# Mutations in a minibinder against 2,3,4,5-tetrahydropyridine-2,6-dicarboxylate N-acetyltransferase

The target was 2,3,4,5-tetrahydropyridine-2,6-dicarboxylate N-acetyltransferase.

Target sequence: MENKKDSIVICPGARVLGNVEFGSDVSIWFNAVVRGDIESITIGNNSNVQDNCVIHCSNDFPVVIKDNVSIGHGAIIHGCTLEDNVLIGMNATVLNGAHISKNSIVGAGAVVSEGKEFPEGSLILGVPAKVVKQLSQEQIKHIQENADNYRELAKQYVEE

Starting binder sequence: SDEELRENVKAFKDVLVAKKMSLEEFKKRFGFEDMTAEDVVQKYLINGEDNPPLLKFLIYGPNQ

A model of the two together, with the target as the first chain:
Amino acid sequence: MENKKDSIVICPGARVLGNVEFGSDVSIWFNAVVRGDIESITIGNNSNVQDNCVIHCSNDFPVVIKDNVSIGHGAIIHGCTLEDNVLIGMNATVLNGAHISKNSIVGAGAVVSEGKEFPEGSLILGVPAKVVKQLSQEQIKHIQENADNYRELAKQYVEE
Amino acid sequence: SDEELRENVKAFKDVLVAKKMSLEEFKKRFGFEDMTAEDVVQKYLINGEDNPPLLKFLIYGPNQ
């Protein structure tokens, strides 16, 4: 019996409700809540939603998560867009209408205010969050590697 | 600039607050005892020098 390598992994305690669309190799980790009951939630290929995250939307603010996105433990992703190859640090909060451009990192505990947008390749820190530097190519590569590592880790939780 | 430095130092200190880590504890853990917070921010955020352990610290929770 082959392992279901390309299946969506939903770990124990996670809740996925409503209009949620998944790409390939998506993992939803322990006790995360993904609730697409007001607007849609889209989670692209090779993206991971780690332990205790909350993904939710508001009227007129769907959640769009693109490919190779890692959402760190306890993050709140609410009504916003995360482009390709984005890393959201632990306990960060990204609010309605915010747009995190591709190849960017939001630091641990940051709060991204409603409607904020940032250049591609940004390191974004603080409360309220701001760009503190442009990421190097090696740092951007780290984002991809983290997403790939989570895809591999998730395989141990695939049910037969 | 002086304003850029002050803003980036604040953003950096916000990470320390989120992690409940004092500046002195941070310096000791990362080997920056000879540097001010301004020195760290100037070198690794403003000047953009790579420091992989620092980057991981800015993203992930404390290793306790």
């Amino acid at each position: 019996m082959e392992n279901k390598k390309d299946s969506i992994v939903i770990c124990p305690g996670a809740r996925v409700l409503g209009n949620v669309e998944f790409g390939s190799d998506v993992s939803i980790w322990f006790n995360a809540v993904v609730r697409g009951d007001i607007e849609s939630i889209t989670i692209g290929n090779n993206s991971n939603v780690q332990d205790n995250c909350v993904i939710h939307c508001s009227n007129d603010f769907p959640v769009v998560i693109k490919d190779n996105v890692s959402i760190g433990h306890g993050a709140i992703i609410h009504g916003c867009t995360l482009e390709d190859n984005v890393l959201i640090g632990m306990n960060a909060t990204v609010l309605n209408g915010a747009h995190i451009s591709k190849n960017s990192i939001v630091g641990a505990g940051a709060v991204v205010s409603e409607g904020k947008e940032f250049p591609e390749g940004s390191l974004i820190l603080g409360v309220p969050a701001k760009v503190v530097k442009q990421l190097s190519q090696e740092q951007i590569k780290h984002i991809q590697e983290n997403a790939d590592n989570y895809r591999e880790l998730a395989k141990q939780y695939v049910e037969e | 600039s002086d304003e850029e430095l002050r803003e980036n130092v604040k953003a950096f200190k916000d990470v320390l607050v989120a992690k409940k880590m004092s500046l002195e504890e941070f310096k000791k853990r990362f080997g920056f005892e000879d540097m001010t917070a301004e020195d760290v921010v100037q070198k690794y955020l403003i000047n953009g020098e790579d420091n992989p352990p620092l980057l991981k610290f800015l993203i992930y929770g404390p290793n306790q």

All structures and effects on binding described here were computed, and none was measured.

Round 1. L55Y was predicted to bind more weakly than the starting design and was dropped. Leu55, in the binder's fourth helix, had rested against target Ile105 and Gln139, whereas the tyrosine variant could not be placed reliably. A longer, rigid ring with a polar tip probably fitted this space less well than leucine.

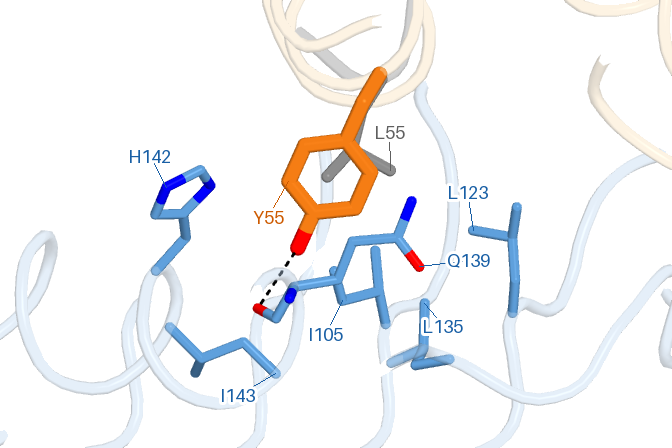
L55Y near target Ile105, Gln139 and His142, with the old side chain in gray, the new one in orange and target residues in blue. Only one of the repeated predictions is pictured each time, with dashes for its possible hydrogen bonds; a bond that most other predictions lack is treated as absent in the text.

Round 2. A11F ranked far lower than the starting design. Ala11, in the binder's first helix, had tucked its methyl group against target Leu125 and Lys130. With phenylalanine no dependable binding mode emerged, which suggested that the helix lay too close to the target to admit a ring.

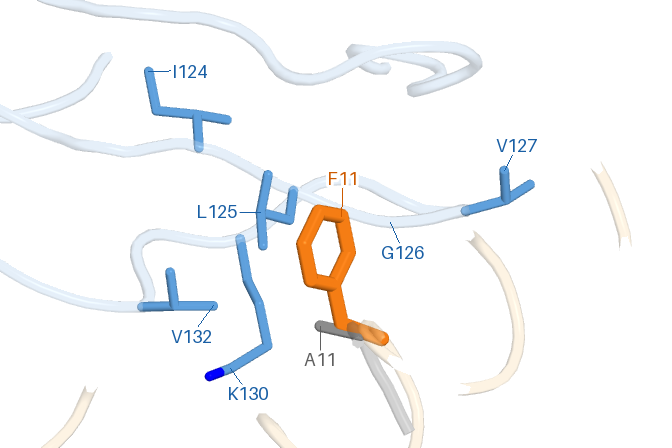
A11F laid onto the earlier design's pose, near target Leu125, Lys130 and Val132.

Round 3. D14Q was computed to be strongly unfavorable. Asp14, also in the binder's first helix, had lain against target Gly126 and hydrogen-bonded to the backbone of Val127. The variant's position was uncertain, but that bond plausibly depended on the short reach and negative charge of aspartate, a good acceptor for a backbone NH.

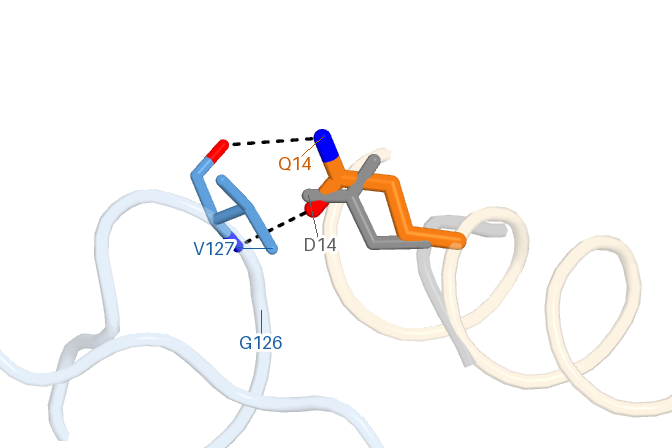
D14Q beside target Gly126 and Val127.

Round 4. A11I/L45D came out far behind in the prediction. Binder Ala11 had sat against target Leu125 and Lys130, and Leu45, in the binder's third helix, against target Val132. The double mutant gave no convincing complex. Isoleucine may have crowded the interface, or aspartate may have put a charge against a hydrophobic surface; the effects could not be separated.

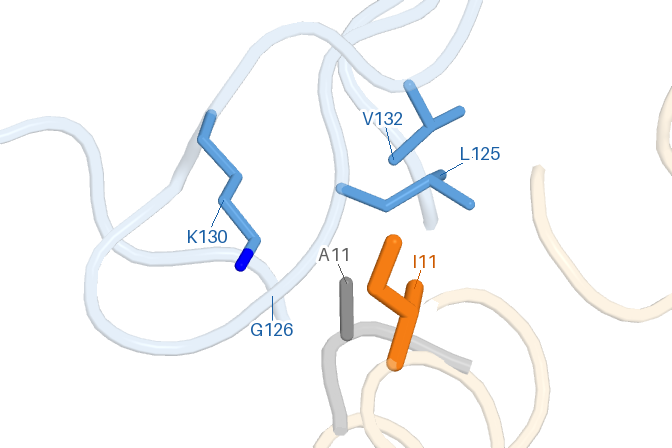
A11I near target Leu125, Lys130 and Val132.

Round 5. A11D/I59L was predicted to bind much more weakly, so the starting design remained the best design so far. Ile59, in the binder's fourth helix, had contacted target Leu87 and Ile105 and made a main-chain hydrogen bond with Met90. The variant could not be positioned with confidence. Burying a carboxylate beside target Leu125, in place of binder Ala11, seemed costly, although this round alone could not assign the loss to either mutation.

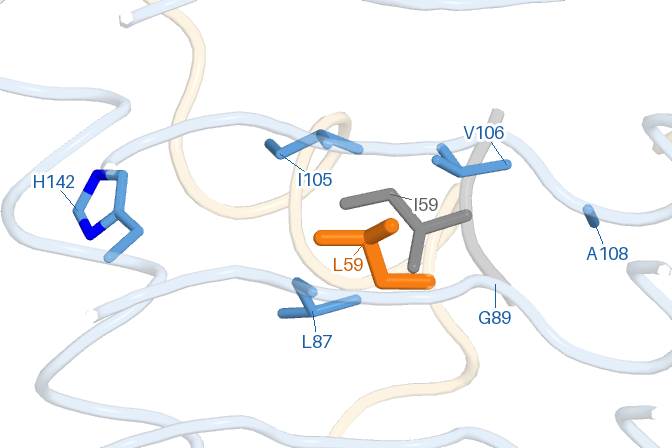
I59L near target Leu87, Ile105 and Ala108.

Round 6. K20R ranked higher and became the best design so far. The position lay in a binder loop, where neither lysine nor arginine made lasting contact with the target. The positive charge was preserved, and the contacts did not explain the gain.

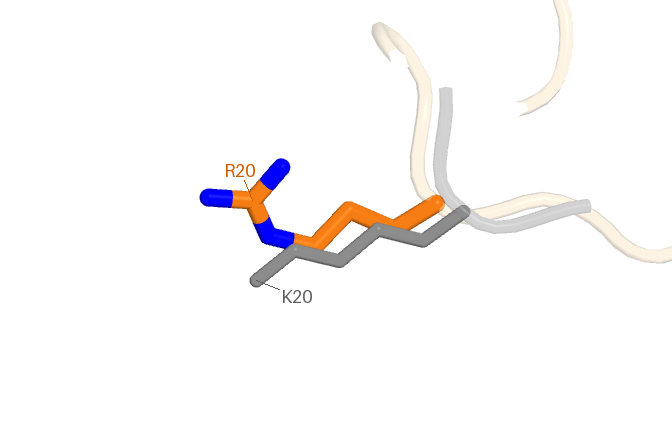
K20R, with no target residue close enough to be drawn.

Round 7. I59H/G61L ranked lower than the K20R design and was set aside. Binder His59 kept isoleucine's contacts with target Leu87, Ile105 and the Met90 backbone, and added a hydrogen bond to His142. In the adjoining binder loop, Leu61 lay against target Met90 and Asn91, where glycine had only grazed Met90. Other packing also appeared, including binder Leu55 against target His142 and binder Tyr60 against target Met90. However, Tyr60 lost its hydrogen bonds to target His142 and Asn146. Those bonds may have been worth more than the added contacts, though neither mutation could be singled out.

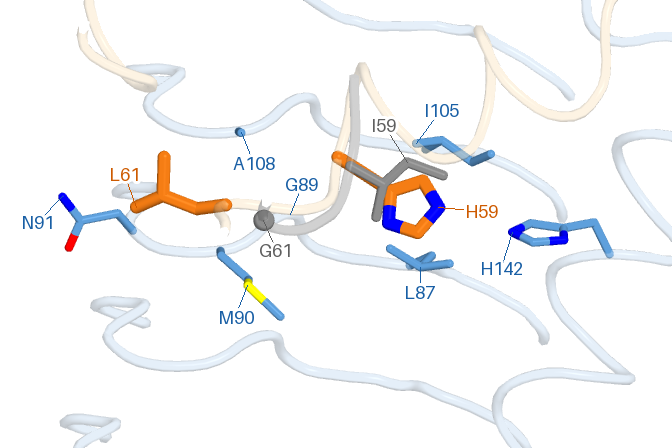
I59H/G61L among target Leu87, Met90, Asn91, Ile105 and His142.

Round 8. D14K came out far behind the best design so far in the prediction. Binder Asp14 had engaged target Gly126 and the Val127 backbone, and the lysine variant found no reliable placement. Lysine is long, positively charged and unable to accept a hydrogen bond through its side chain. Together with the glutamine result, this pointed to a specific preference for aspartate's length and charge.

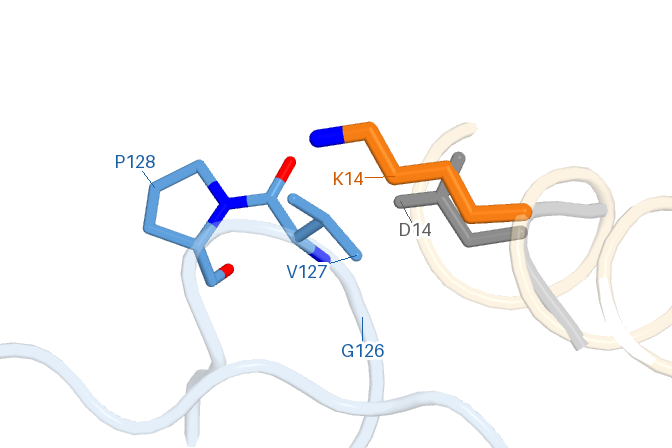
D14K laid onto the earlier design's pose, beside target Gly126, Val127 and Pro128.

Round 9. L45F was predicted to bind more tightly and was carried forward with K20R. From the binder's third helix, leucine had reached target Val132, whereas phenylalanine covered Leu125 as well. Binder Asp50 also gained a hydrogen bond to target Ser136. The broader ring probably buried more of this hydrophobic patch, a reading consistent with the poor result of the earlier variant containing aspartate here.

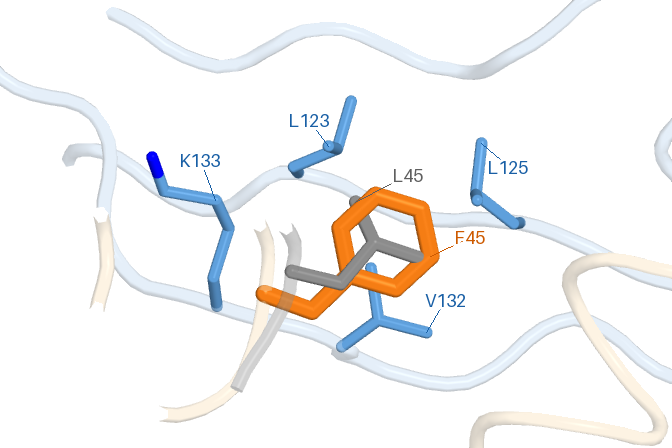
L45F near target Leu123, Leu125, Val132 and Lys133.

Round 10. K19V was computed to be favorable and joined the retained mutations. At the end of the binder's first helix, lysine had only brushed target Ala108, and valine made similarly light contact with Met90 and Ala108. A compact nonpolar side chain may have suited these neighbors better than a charged one, although such faint contacts were thin evidence.

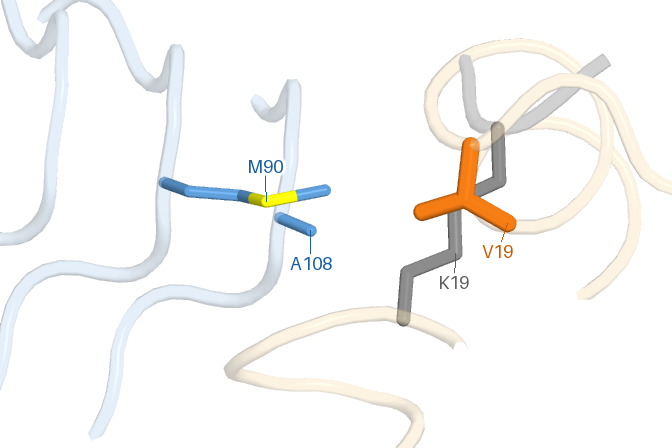
K19V beside target Met90 and Ala108.

Round 11. S1G/F30Y came out ahead in the prediction, and both mutations entered the best design so far. Position 1 was the binder's amino terminus and position 30 lay in its second helix. Neither engaged the target consistently before or after, so the contacts offered no explanation, and the gain could be credited only to the pair.

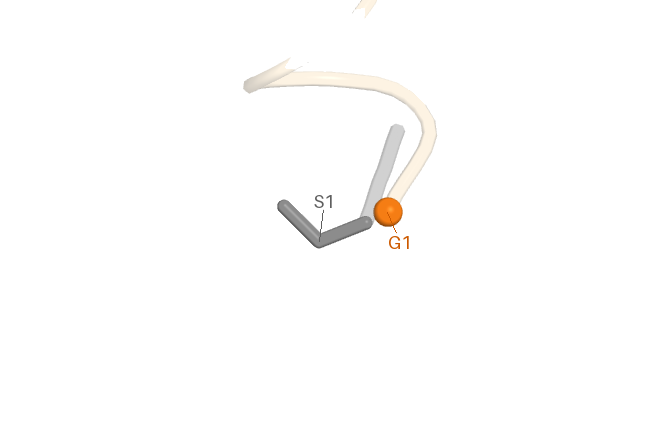
S1G, with no target residue near enough to appear.

Round 12. I59V/G61K ranked far lower and was discarded. Binder Ile59 had nestled against target Leu87 and Ile105, with binder Gly61 just skimming target Met90, but the variant had no well-defined bound position. Valine may have left the hydrophobic site underfilled, or lysine may have disturbed a loop that relied on glycine's flexibility.

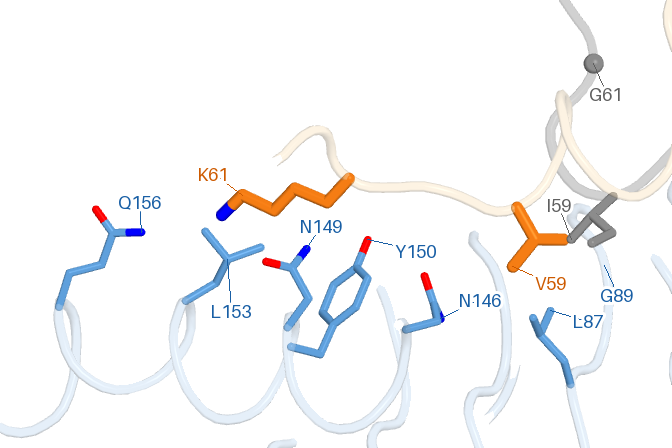
I59V/G61K laid onto the earlier design's pose, near target Leu87, Gly89, Asn146 and Tyr150.

Round 13. I59L, this time alone, was predicted to bind more weakly than the best design so far. Leucine retained the packing against target Leu87 and Ile105 and the main-chain hydrogen bond with Met90, so no missing contact explained the loss. Isoleucine's branching presumably matched the surface more closely. The larger drop in round 5 suggested that A11D had added a penalty of its own, although the background sequence differed.

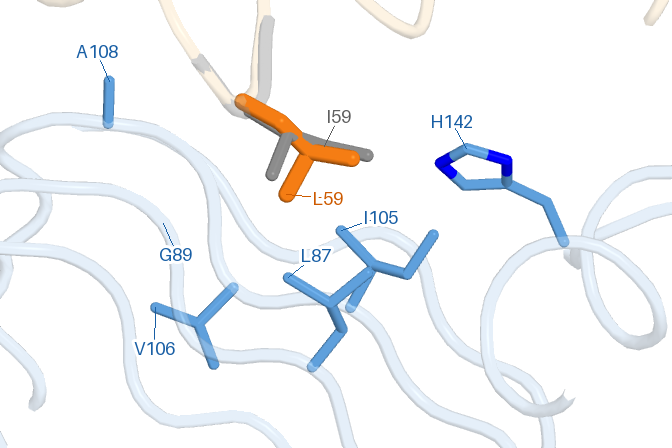
I59L beside target Leu87, Ile105 and His142.

Round 14. Q42R ranked about level with the best design so far and was not adopted. Neither glutamine nor arginine at this position in the binder's third helix held a contact with the target, which fitted the apparent indifference to an added charge.

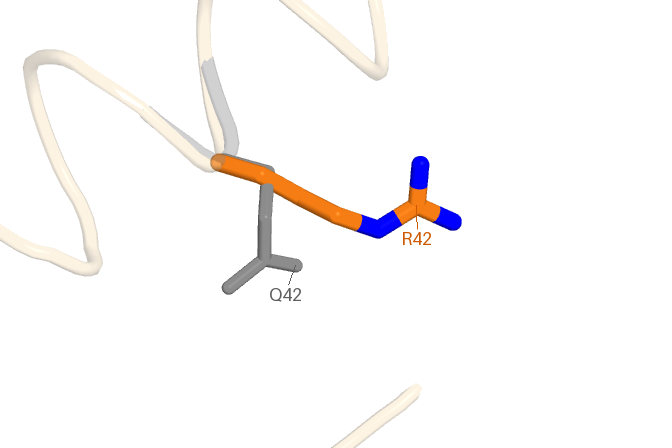
Q42R, with no target residue within drawing range.

Round 15. A18L was computed to be strongly unfavorable. Ala18, in the binder's first helix, had made only glancing contact with target Ala108 and Gly109. Leucine pressed against target Gly109 and Val127, while binder Val19 lost its contact with target Met90. The extra bulk may have wedged this end of the helix away from the surface.

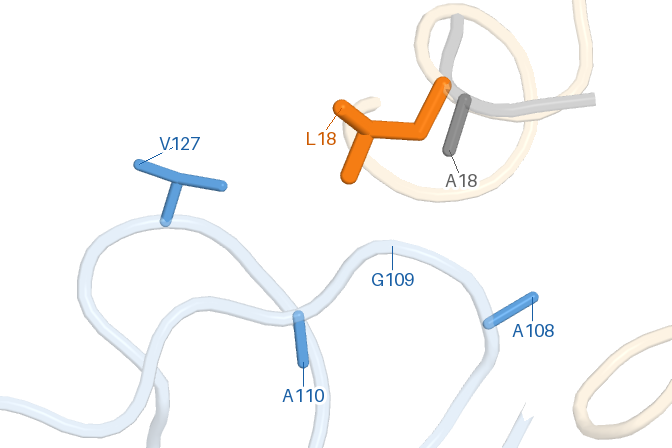
A18L near target Ala108, Gly109 and Val127.

Round 16. N8E came out far behind in the prediction and was not kept. Asn8, in the binder's first helix, had hydrogen-bonded to target Lys130 and leaned on Val132. Glutamate kept the Val132 contact and formed a salt bridge with Lys130, so the contacts alone did not account for the drop. The new charge may have been costly to desolvate, or repelled by neighboring binder Glu7.

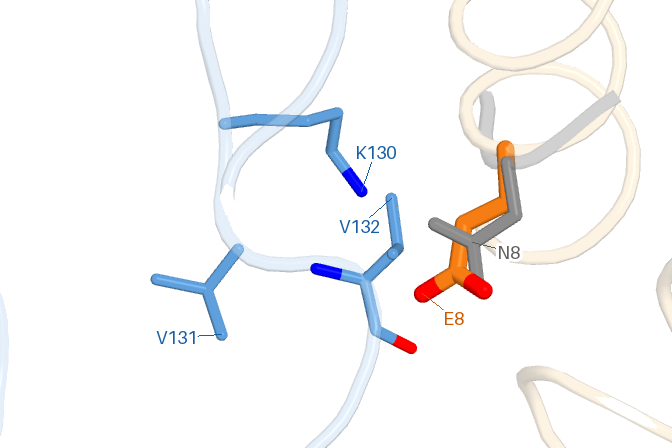
N8E beside target Lys130, Val131 and Val132.

The best design overall was that of round 11, carrying S1G/K19V/K20R/F30Y/L45F. It ranked far higher than the starting design, and its interface was predicted with confidence.

Final binder sequence: GDEELRENVKAFKDVLVAVRMSLEEFKKRYGFEDMTAEDVVQKYFINGEDNPPLLKFLIYGPNQ

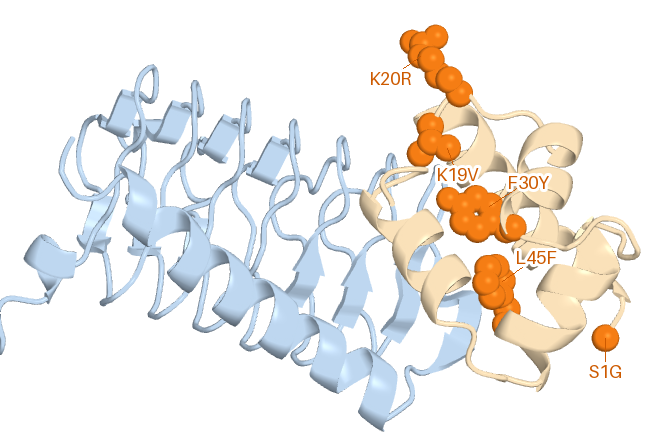
The whole final complex, with the target in pale blue, the binder in pale orange and the side chains that differ from the start as orange spheres.

The predictions favored closely fitted hydrophobic side chains over the target's Leu87, Ile105, Leu125 and Val132. On the binder, that meant phenylalanine over leucine at 45, leucine over tyrosine at 55 and isoleucine over leucine at 59, with Val15 also resting on target Leu125. Valine was preferred to lysine at binder position 19, beside target Met90.

They also favored keeping the polar contacts around that core. Binder Lys10 and Asp14 bonded to the backbone of target Val127, and binder Glu7 and Asn8 engaged target Lys130. The main chain of binder Leu58 and Ile59 paired with that of target Ala108 and Met90, respectively. Binder Tyr60 bonded to target His142 and Asn146, and binder Asp50 to target Lys133 and Ser136. Among the polar side chains only Asn8 and Asp14 were varied, so the case for the rest came from the modelled structures.

The changes to avoid, according to the predictions, were bulk at binder Ala11 or Ala18, replacement of Asp14, a negative charge at position 8 and, more tentatively, new contacts made at the expense of Tyr60's hydrogen bonds. K20R and the S1G/F30Y pair were favored too, for reasons the interface did not reveal.